# Side chain substitutions in a minibinder against SdhE

An arginine sits in a loop of the FAD assembly factor SdhE from Alcanivoracaceae, close to helices that mix hydrophobic side chains with glutamates. This surface is the target for a 93-residue minibinder, which meets it mainly through helices 1 and 4. All structures and outcomes here are computed predictions, untested by experiment.

Target sequence: MSNEDLKRKYRWQCRRGASEVEVVLYGYLDNHFDAEPVERQVQFATLLACEDADMFEWFTYRSEPADTQLNEYVSHVLGLVSAKKG

Starting binder: LSAKYYFLLRLYLLMIRNYGRYGRLAASVPANRRLVEADEGNEDITDEELERQKEAAVAASRSARERRYARMYAFYLRFYLYLKKELARMEAQ

Folding the sequences together gives this model.
């Protein structure tokens, strides 16, 4: 599957019931995903499989994922989407 | 103010719209009135008390629609109060 096909698939999956979650997911996909190593690009599928309510907590810094690898990845994503563009 | 502050402010502004929407929807249903009243003027409501008030509203509800309104309102109220406090804390620093 080409990178463009993968990104198109993931963009469709960024559609959620919660616009607050969508802003973060689309922000990562549209502004950072192409520059990410393949390992990070594959990790996005794991995040897209999570519940909106859980992501809502994580993206507002109210709680963290219990899984260590997921927590590290979410922290990485938030570091990118919350940073000012220089 | 930090980049994290403006990121959270953006989420907060989106959340205010949904909090307002579900506040109006919940207020339109008698079963949810106690939940809405528990919110009014109570910036210090705990997660535990909010959960109790939400569950009471859900139990009093007579339709899936009424239960959805109670659940969504309590959900957005929780995050509204959290982000309001967090943003105020960042502004004071």
């Amino acid at each position: 599957m080409s990178n463009e096909d993968l990104k198109r698939k993931y963009r469709w999956q960024c559609r959620r019931g919660a616009s607050e979650v969508e802003v973060v997911l689309y922000g990562y996909l549209d502004n950072h995903f192409d520059a990410e190593p393949v390992e990070r690009q594959v990790q996005f599928a794991t995040l897209l499989a999570c519940e909106d309510a859980d992501m809502f907590e994580w993206f507002t810094y109210r709680s963290e994922p219990a899984d260590t690898q997921l927590n590290e990845y979410v922290s990485h994503v938030l570091g990118l989407v919350s940073a000012k563009k220089g | 103010l930090s980049a994290k502050y403006y990121f959270l402010l953006r989420l907060y502004l989106l959340m205010i719209r949904n909090y307002g929407r579900y506040g109006r929807l919940a207020a339109s249903v008698p079963a949810n009135r106690r939940l809405v009243e528990a919110d009014e003027g109570n910036e210090d409501i705990t997660d535990e008390e909010l959960e109790r008030q939400k569950e009471a509203a859900v139990a009093a509800s007579r339709s899936a629609r009424e239960r959805r309104y109670a659940r969504m309102y309590a959900f957005y109220l929780r995050f509204y109060l959290y982000l309001k406090k967090e943003l105020a804390r960042m502004e004071a620093q």

Each step makes one or more substitutions in the binder and is compared with the baseline, the best design up to that point.

1. What does M15->T do in helix 1, where the methionine rests against target F56? It is predicted to be strongly beneficial, and T15 joins the baseline. The threonine gives up F56 and hydrogen bonds to target E20 through both side chain and backbone. A short hydroxyl-bearing residue probably suits this spot because it gives the carboxylate a polar partner.

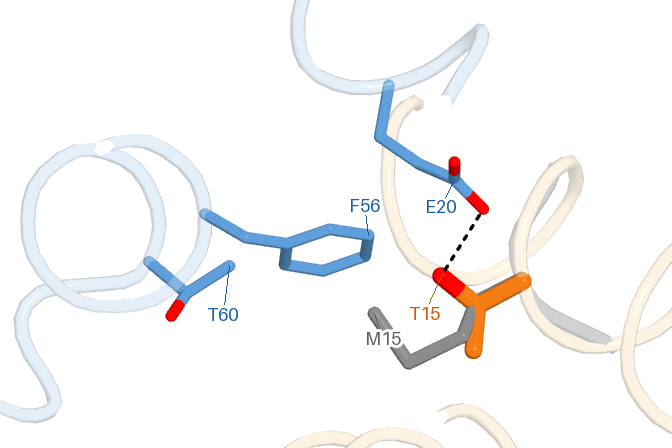
M15->T, with the old side chain in gray, the new one in orange and target E20, F56 and T60 in blue. These views use one predicted model apiece and draw its polar contacts as dashes; some don't hold up in repeat predictions, and the text doesn't count them.

2. Binder F7 lies among target V24, Y61, L78, V81 and S82, binder L11 meets target E20 and V23, and binder R78 leans on target R62, so what follows from F7->R, L11->I and R78->K? The trio is predicted to be strongly deleterious, and no reliable binding pose emerges. A charge in the largely hydrophobic pocket around F7 is a plausible cause, though the substitutions cannot be separated.

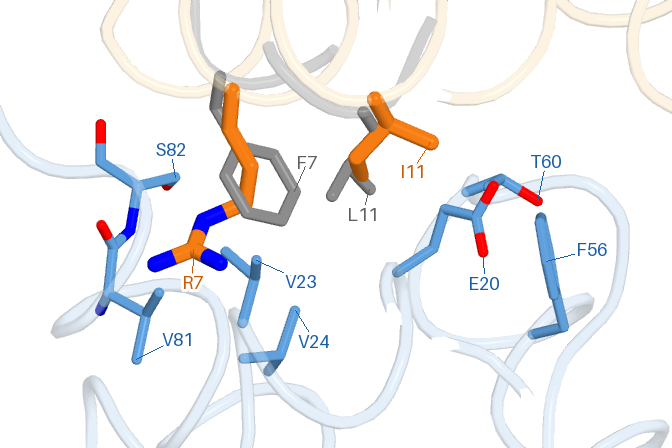
F7->R and L11->I, overlaid on the baseline pose near target E20, V23, V24 and V81.

3. How about F7->Y in that pocket, with L8->K and L83->V replacing leucines that touch target T60 and, for L8, Y61? A strongly deleterious effect is predicted. Y7 hydrogen bonds to the backbone of target F59 but leaves target L78, while neither K8 nor V83 holds on to T60. The salt bridge from binder D47 to target R62 also goes, and these losses may outweigh the new bond.

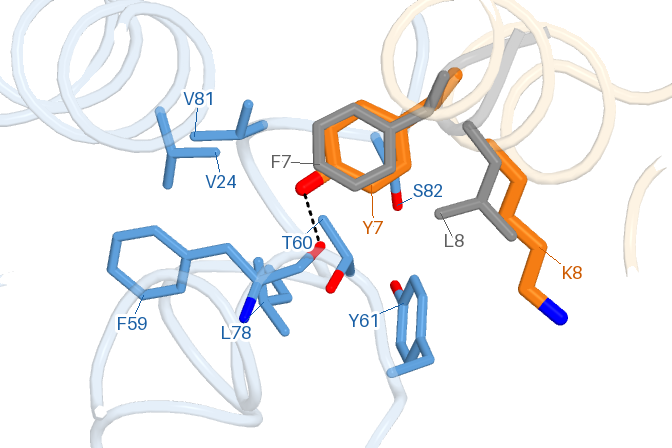
F7->Y and L8->K beside target V24, F59, T60 and Y61.

4. What happens with K4->V, Y76->M and R78->Y, when the old residues respectively touch target Y61, target E20 and F56, and target R62? The combination is predicted to be strongly deleterious, leaving the binder's placement uncertain. Methionine cannot reproduce the hydrogen bond from Y76 to target E20, which may be part of the cost.

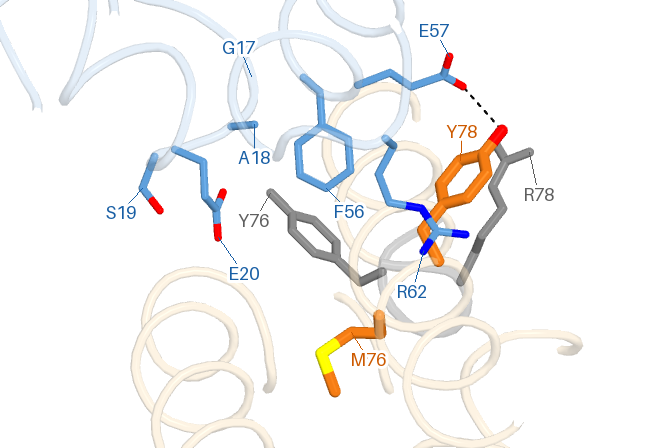
Y76->M and R78->Y with target E20, F56, E57 and R62.

5. What if F7->W in the pocket accompanies F75->L, where the ring covers target A53 and F56, and R78->K beside target R62? This set is predicted to be beneficial, and all three enter the baseline. W7 trades target Y61 for V23, keeps the other pocket contacts and hydrogen bonds to the F59 backbone. L75 retains its predecessor's partners, and K78 forms a salt bridge with target E57 while staying near R62. The indole's mix of bulk and a hydrogen bond donor may help, as may the new charge pair, but neither is tested alone.

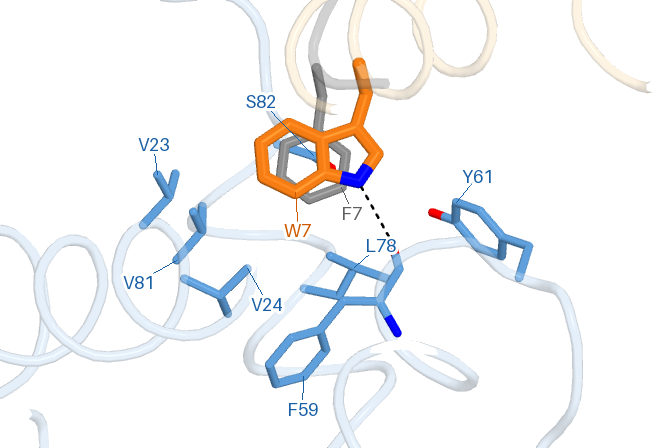
F7->W among target V23, V24, F59, Y61, L78, V81 and S82.

6. Binder N18 hydrogen bonds to target S19 and E20, binder Y76 also bonds to E20, and binder F79 sits against target F56, E57 and R62, so how do N18->H, Y76->W and F79->R fare? They are predicted to be strongly deleterious, with no dependable pose. Disturbing two partners of E20 could be responsible, as could bringing another positive charge toward R62.

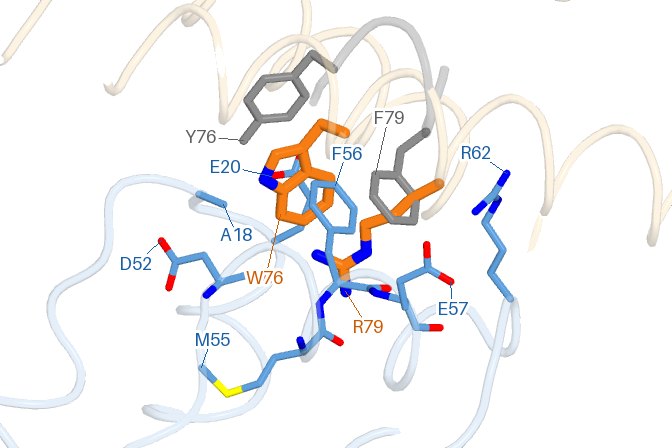
Y76->W and F79->R, placed on the baseline pose near target E20, F56, E57 and R62.

7. What comes of K78->G, at the lysine that pairs with target E57 and lies along R62? The prediction is strongly deleterious. Glycine makes no lasting target contact, and binder N18 loses its bond to target E20. The missing salt bridge and packing probably matter, and glycine may also loosen helix 4.

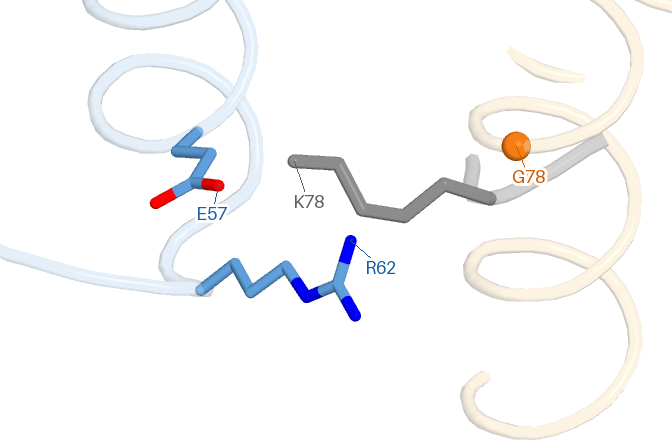
K78->G next to target E57 and R62.

8. In helix 3, binder D47 forms a salt bridge with target R62 but sits near the like charge of target E57, so what does D47->W bring? It is predicted to be strongly deleterious. Tryptophan lies against R62 without balancing its charge, and the bond between binder N18 and target E20 disappears. The salt bridge appears to be worth more than relief from the nearby repulsion.

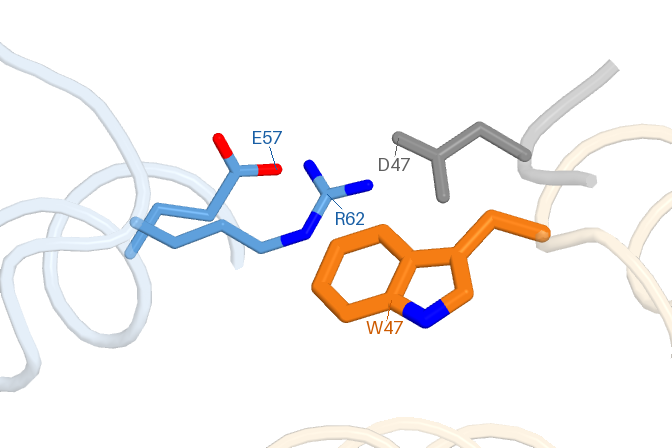
D47->W alongside target E57 and R62.

9. How does helix 4 respond to L75->V, F79->H and Y82->T, where the first two old residues share target F56 and the tyrosine hydrogen bonds to the backbone of target T60, Y61 and R62? Together they are predicted to be strongly deleterious. The binder shifts: V75 only grazes target G17 and A18, H79 bonds to target E20, and T82 touches target F56 and R62 without the backbone bonds. The smaller side chains seem unable to hold the original arrangement.

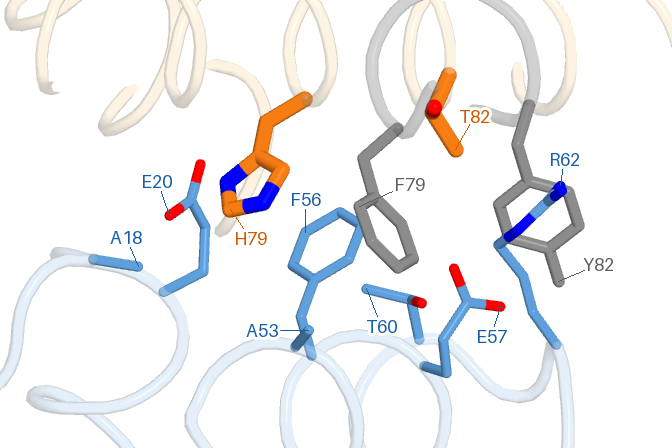
F79->H and Y82->T with target E20, F56, T60 and R62.

10. What about L75->M alone, at the leucine resting on target A53 and F56? This is predicted to be neutral, so the baseline keeps leucine. Methionine reaches the same residues, suggesting that either hydrophobic chain covers the patch adequately.

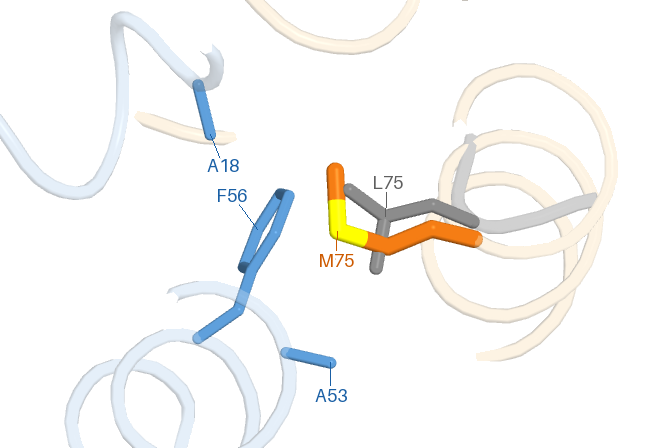
L75->M near target A18, A53 and F56.

11. What is the effect of N18->D, replacing the amide that hydrogen bonds to target S19 and E20? The substitution is predicted to be strongly deleterious. Aspartate keeps the S19 bond but now faces E20 with a like charge. Since the shape hardly changes, repulsion in place of a hydrogen bond is the likely explanation.

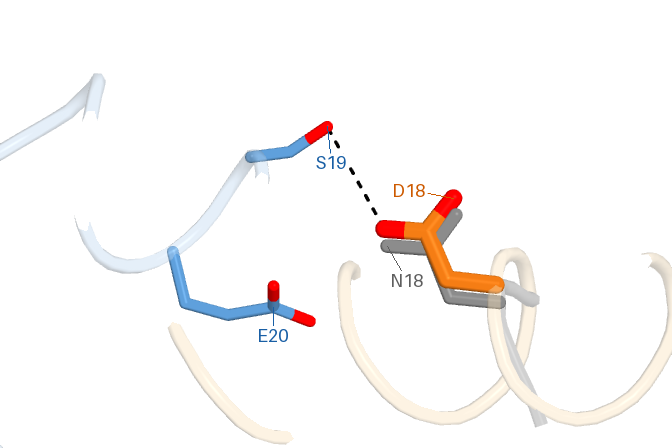
N18->D facing target S19 and E20.

12. With binder W7 in the pocket, L8 on target T60 and D47 paired with target R62, where do W7->K, L8->M and D47->A lead? The predicted result is strongly deleterious, and the complex cannot be modelled with confidence. Alanine cannot form the salt bridge, and lysine would put a charge among hydrophobic residues, so either could contribute.

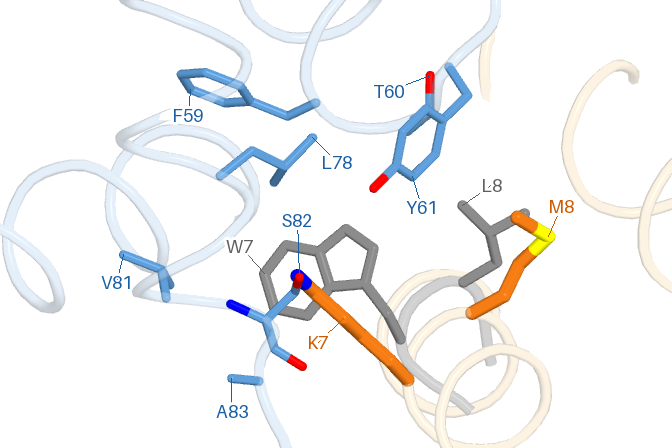
W7->K and L8->M, superimposed on the baseline pose by target F59, T60, L78 and V81.

13. How do L14->H, K78->L and L83->E perform, replacing residues that contact, in turn, target E20, target E57 and R62, and target T60? They are predicted to be strongly deleterious and give no trustworthy pose. Making two packing leucines polar while removing the partner of E57 offers several possible causes, none isolated here.

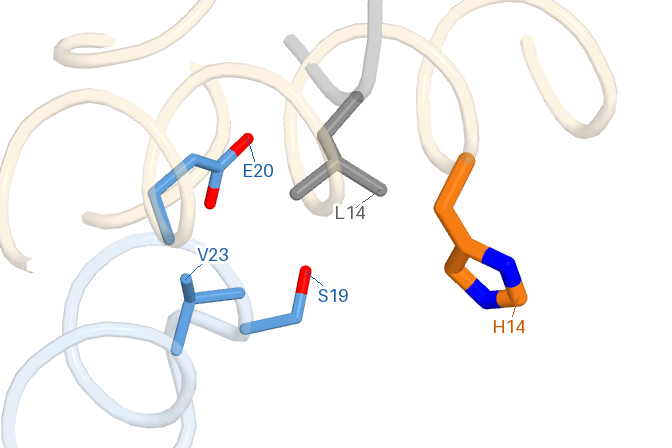
L14->H, laid over the baseline pose with target S19, E20 and V23.

14. What does F79->Y change by adding a hydroxyl to the ring against target F56, E57 and R62? It is predicted to be deleterious. Tyrosine keeps those contacts and hydrogen bonds to E57, but binder K78 comes off target R62 and binder Y82 loses its bond to the target Y61 backbone. The hydroxyl may be accommodated at its neighbors' expense.

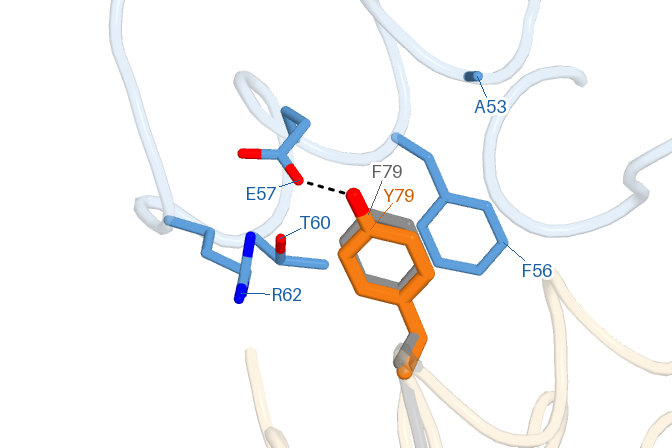
F79->Y against target F56, E57 and R62.

15. And F79->W, at the same phenylalanine on target F56, E57 and R62? A deleterious effect is predicted here too. The indole contacts target A18, A53 and F56, leaving E57 and R62, while binder L75 loses touch with F56. The larger ring probably does not fit the space that phenylalanine occupies.

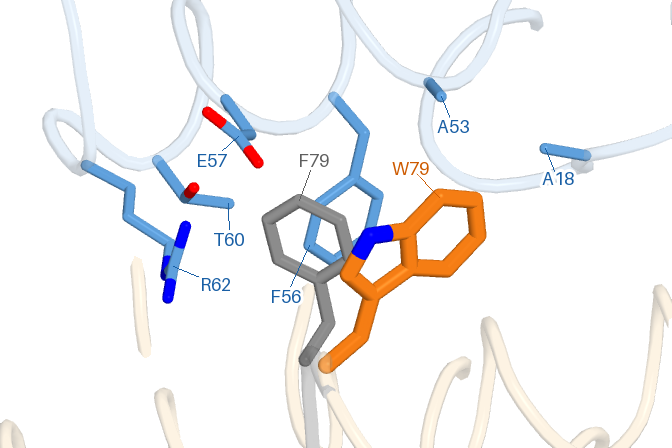
F79->W amid target A18, A53, F56, E57 and R62.

16. Binder R10 only brushes target V23, so what results from R10->I? The change is predicted to be deleterious. Isoleucine finds no stable target contact, and binder W7 loses its contact with V23. These small differences do not clearly explain the outcome.

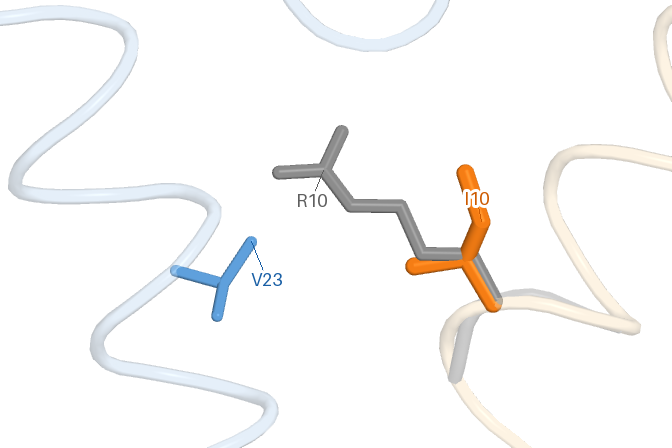
R10->I near target V23.

17. What do L8->F, L75->Q and K78->E do, where the old residues meet target T60, target A53 and F56, and target E57 and R62, respectively? The set is predicted to be strongly deleterious, with no convincing docked arrangement. Glutamate could repel E57 and glutamine may suit the hydrophobic patch poorly, though the bulkier F8 could also play a part.

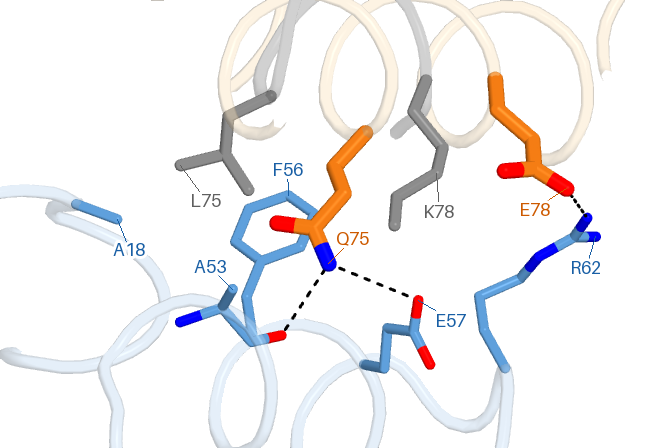
L75->Q and K78->E, set on the baseline pose with target A53, F56, E57 and R62.

The best design overall is the one from step 5, carrying M15->T, F7->W, F75->L and R78->K. Together these are predicted to be strongly beneficial relative to the start, and the interface is modelled with confidence.

Final binder: LSAKYYWLLRLYLLTIRNYGRYGRLAASVPANRRLVEADEGNEDITDEELERQKEAAVAASRSARERRYARMYALYLKFYLYLKKELARMEAQ

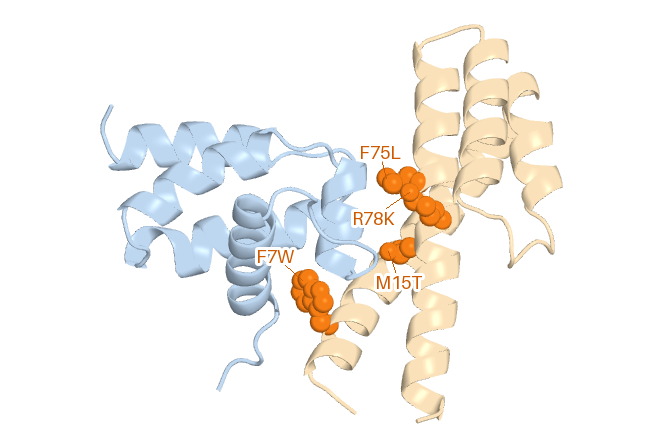
The final complex, with the target in pale blue, the binder in pale orange and side chains that differ from the start as orange spheres.

So what does SdhE want from a binder? Around target E20, the predictions favor uncharged hydrogen bond donors: binder T15, N18 and Y76. Threonine at 15 has the clearest support as a single gain, while an acid at 18 is strongly disfavored. For the pocket lined by target V24, L78 and V81, they favor an aromatic residue at binder position 7. The best design has tryptophan there, although it arrives with two other substitutions.

Near target F56, the predictions favor phenylalanine at binder position 79 over tyrosine or tryptophan, and accept leucine or methionine at 75. They also favor complementary charges, with binder K78 facing target E57 and binder D47 facing target R62. Binder Y82 holds the backbone of the target's loop, while binder L8 and L83 cover target T60.

The changes to avoid, on these predictions, are removing either salt bridge or replacing binder R10 with isoleucine. Charged or polar replacements at binder positions 8, 14, 75 and 83, and a positive charge at 7 or 79, also look unfavorable, though that evidence comes only from combined substitutions.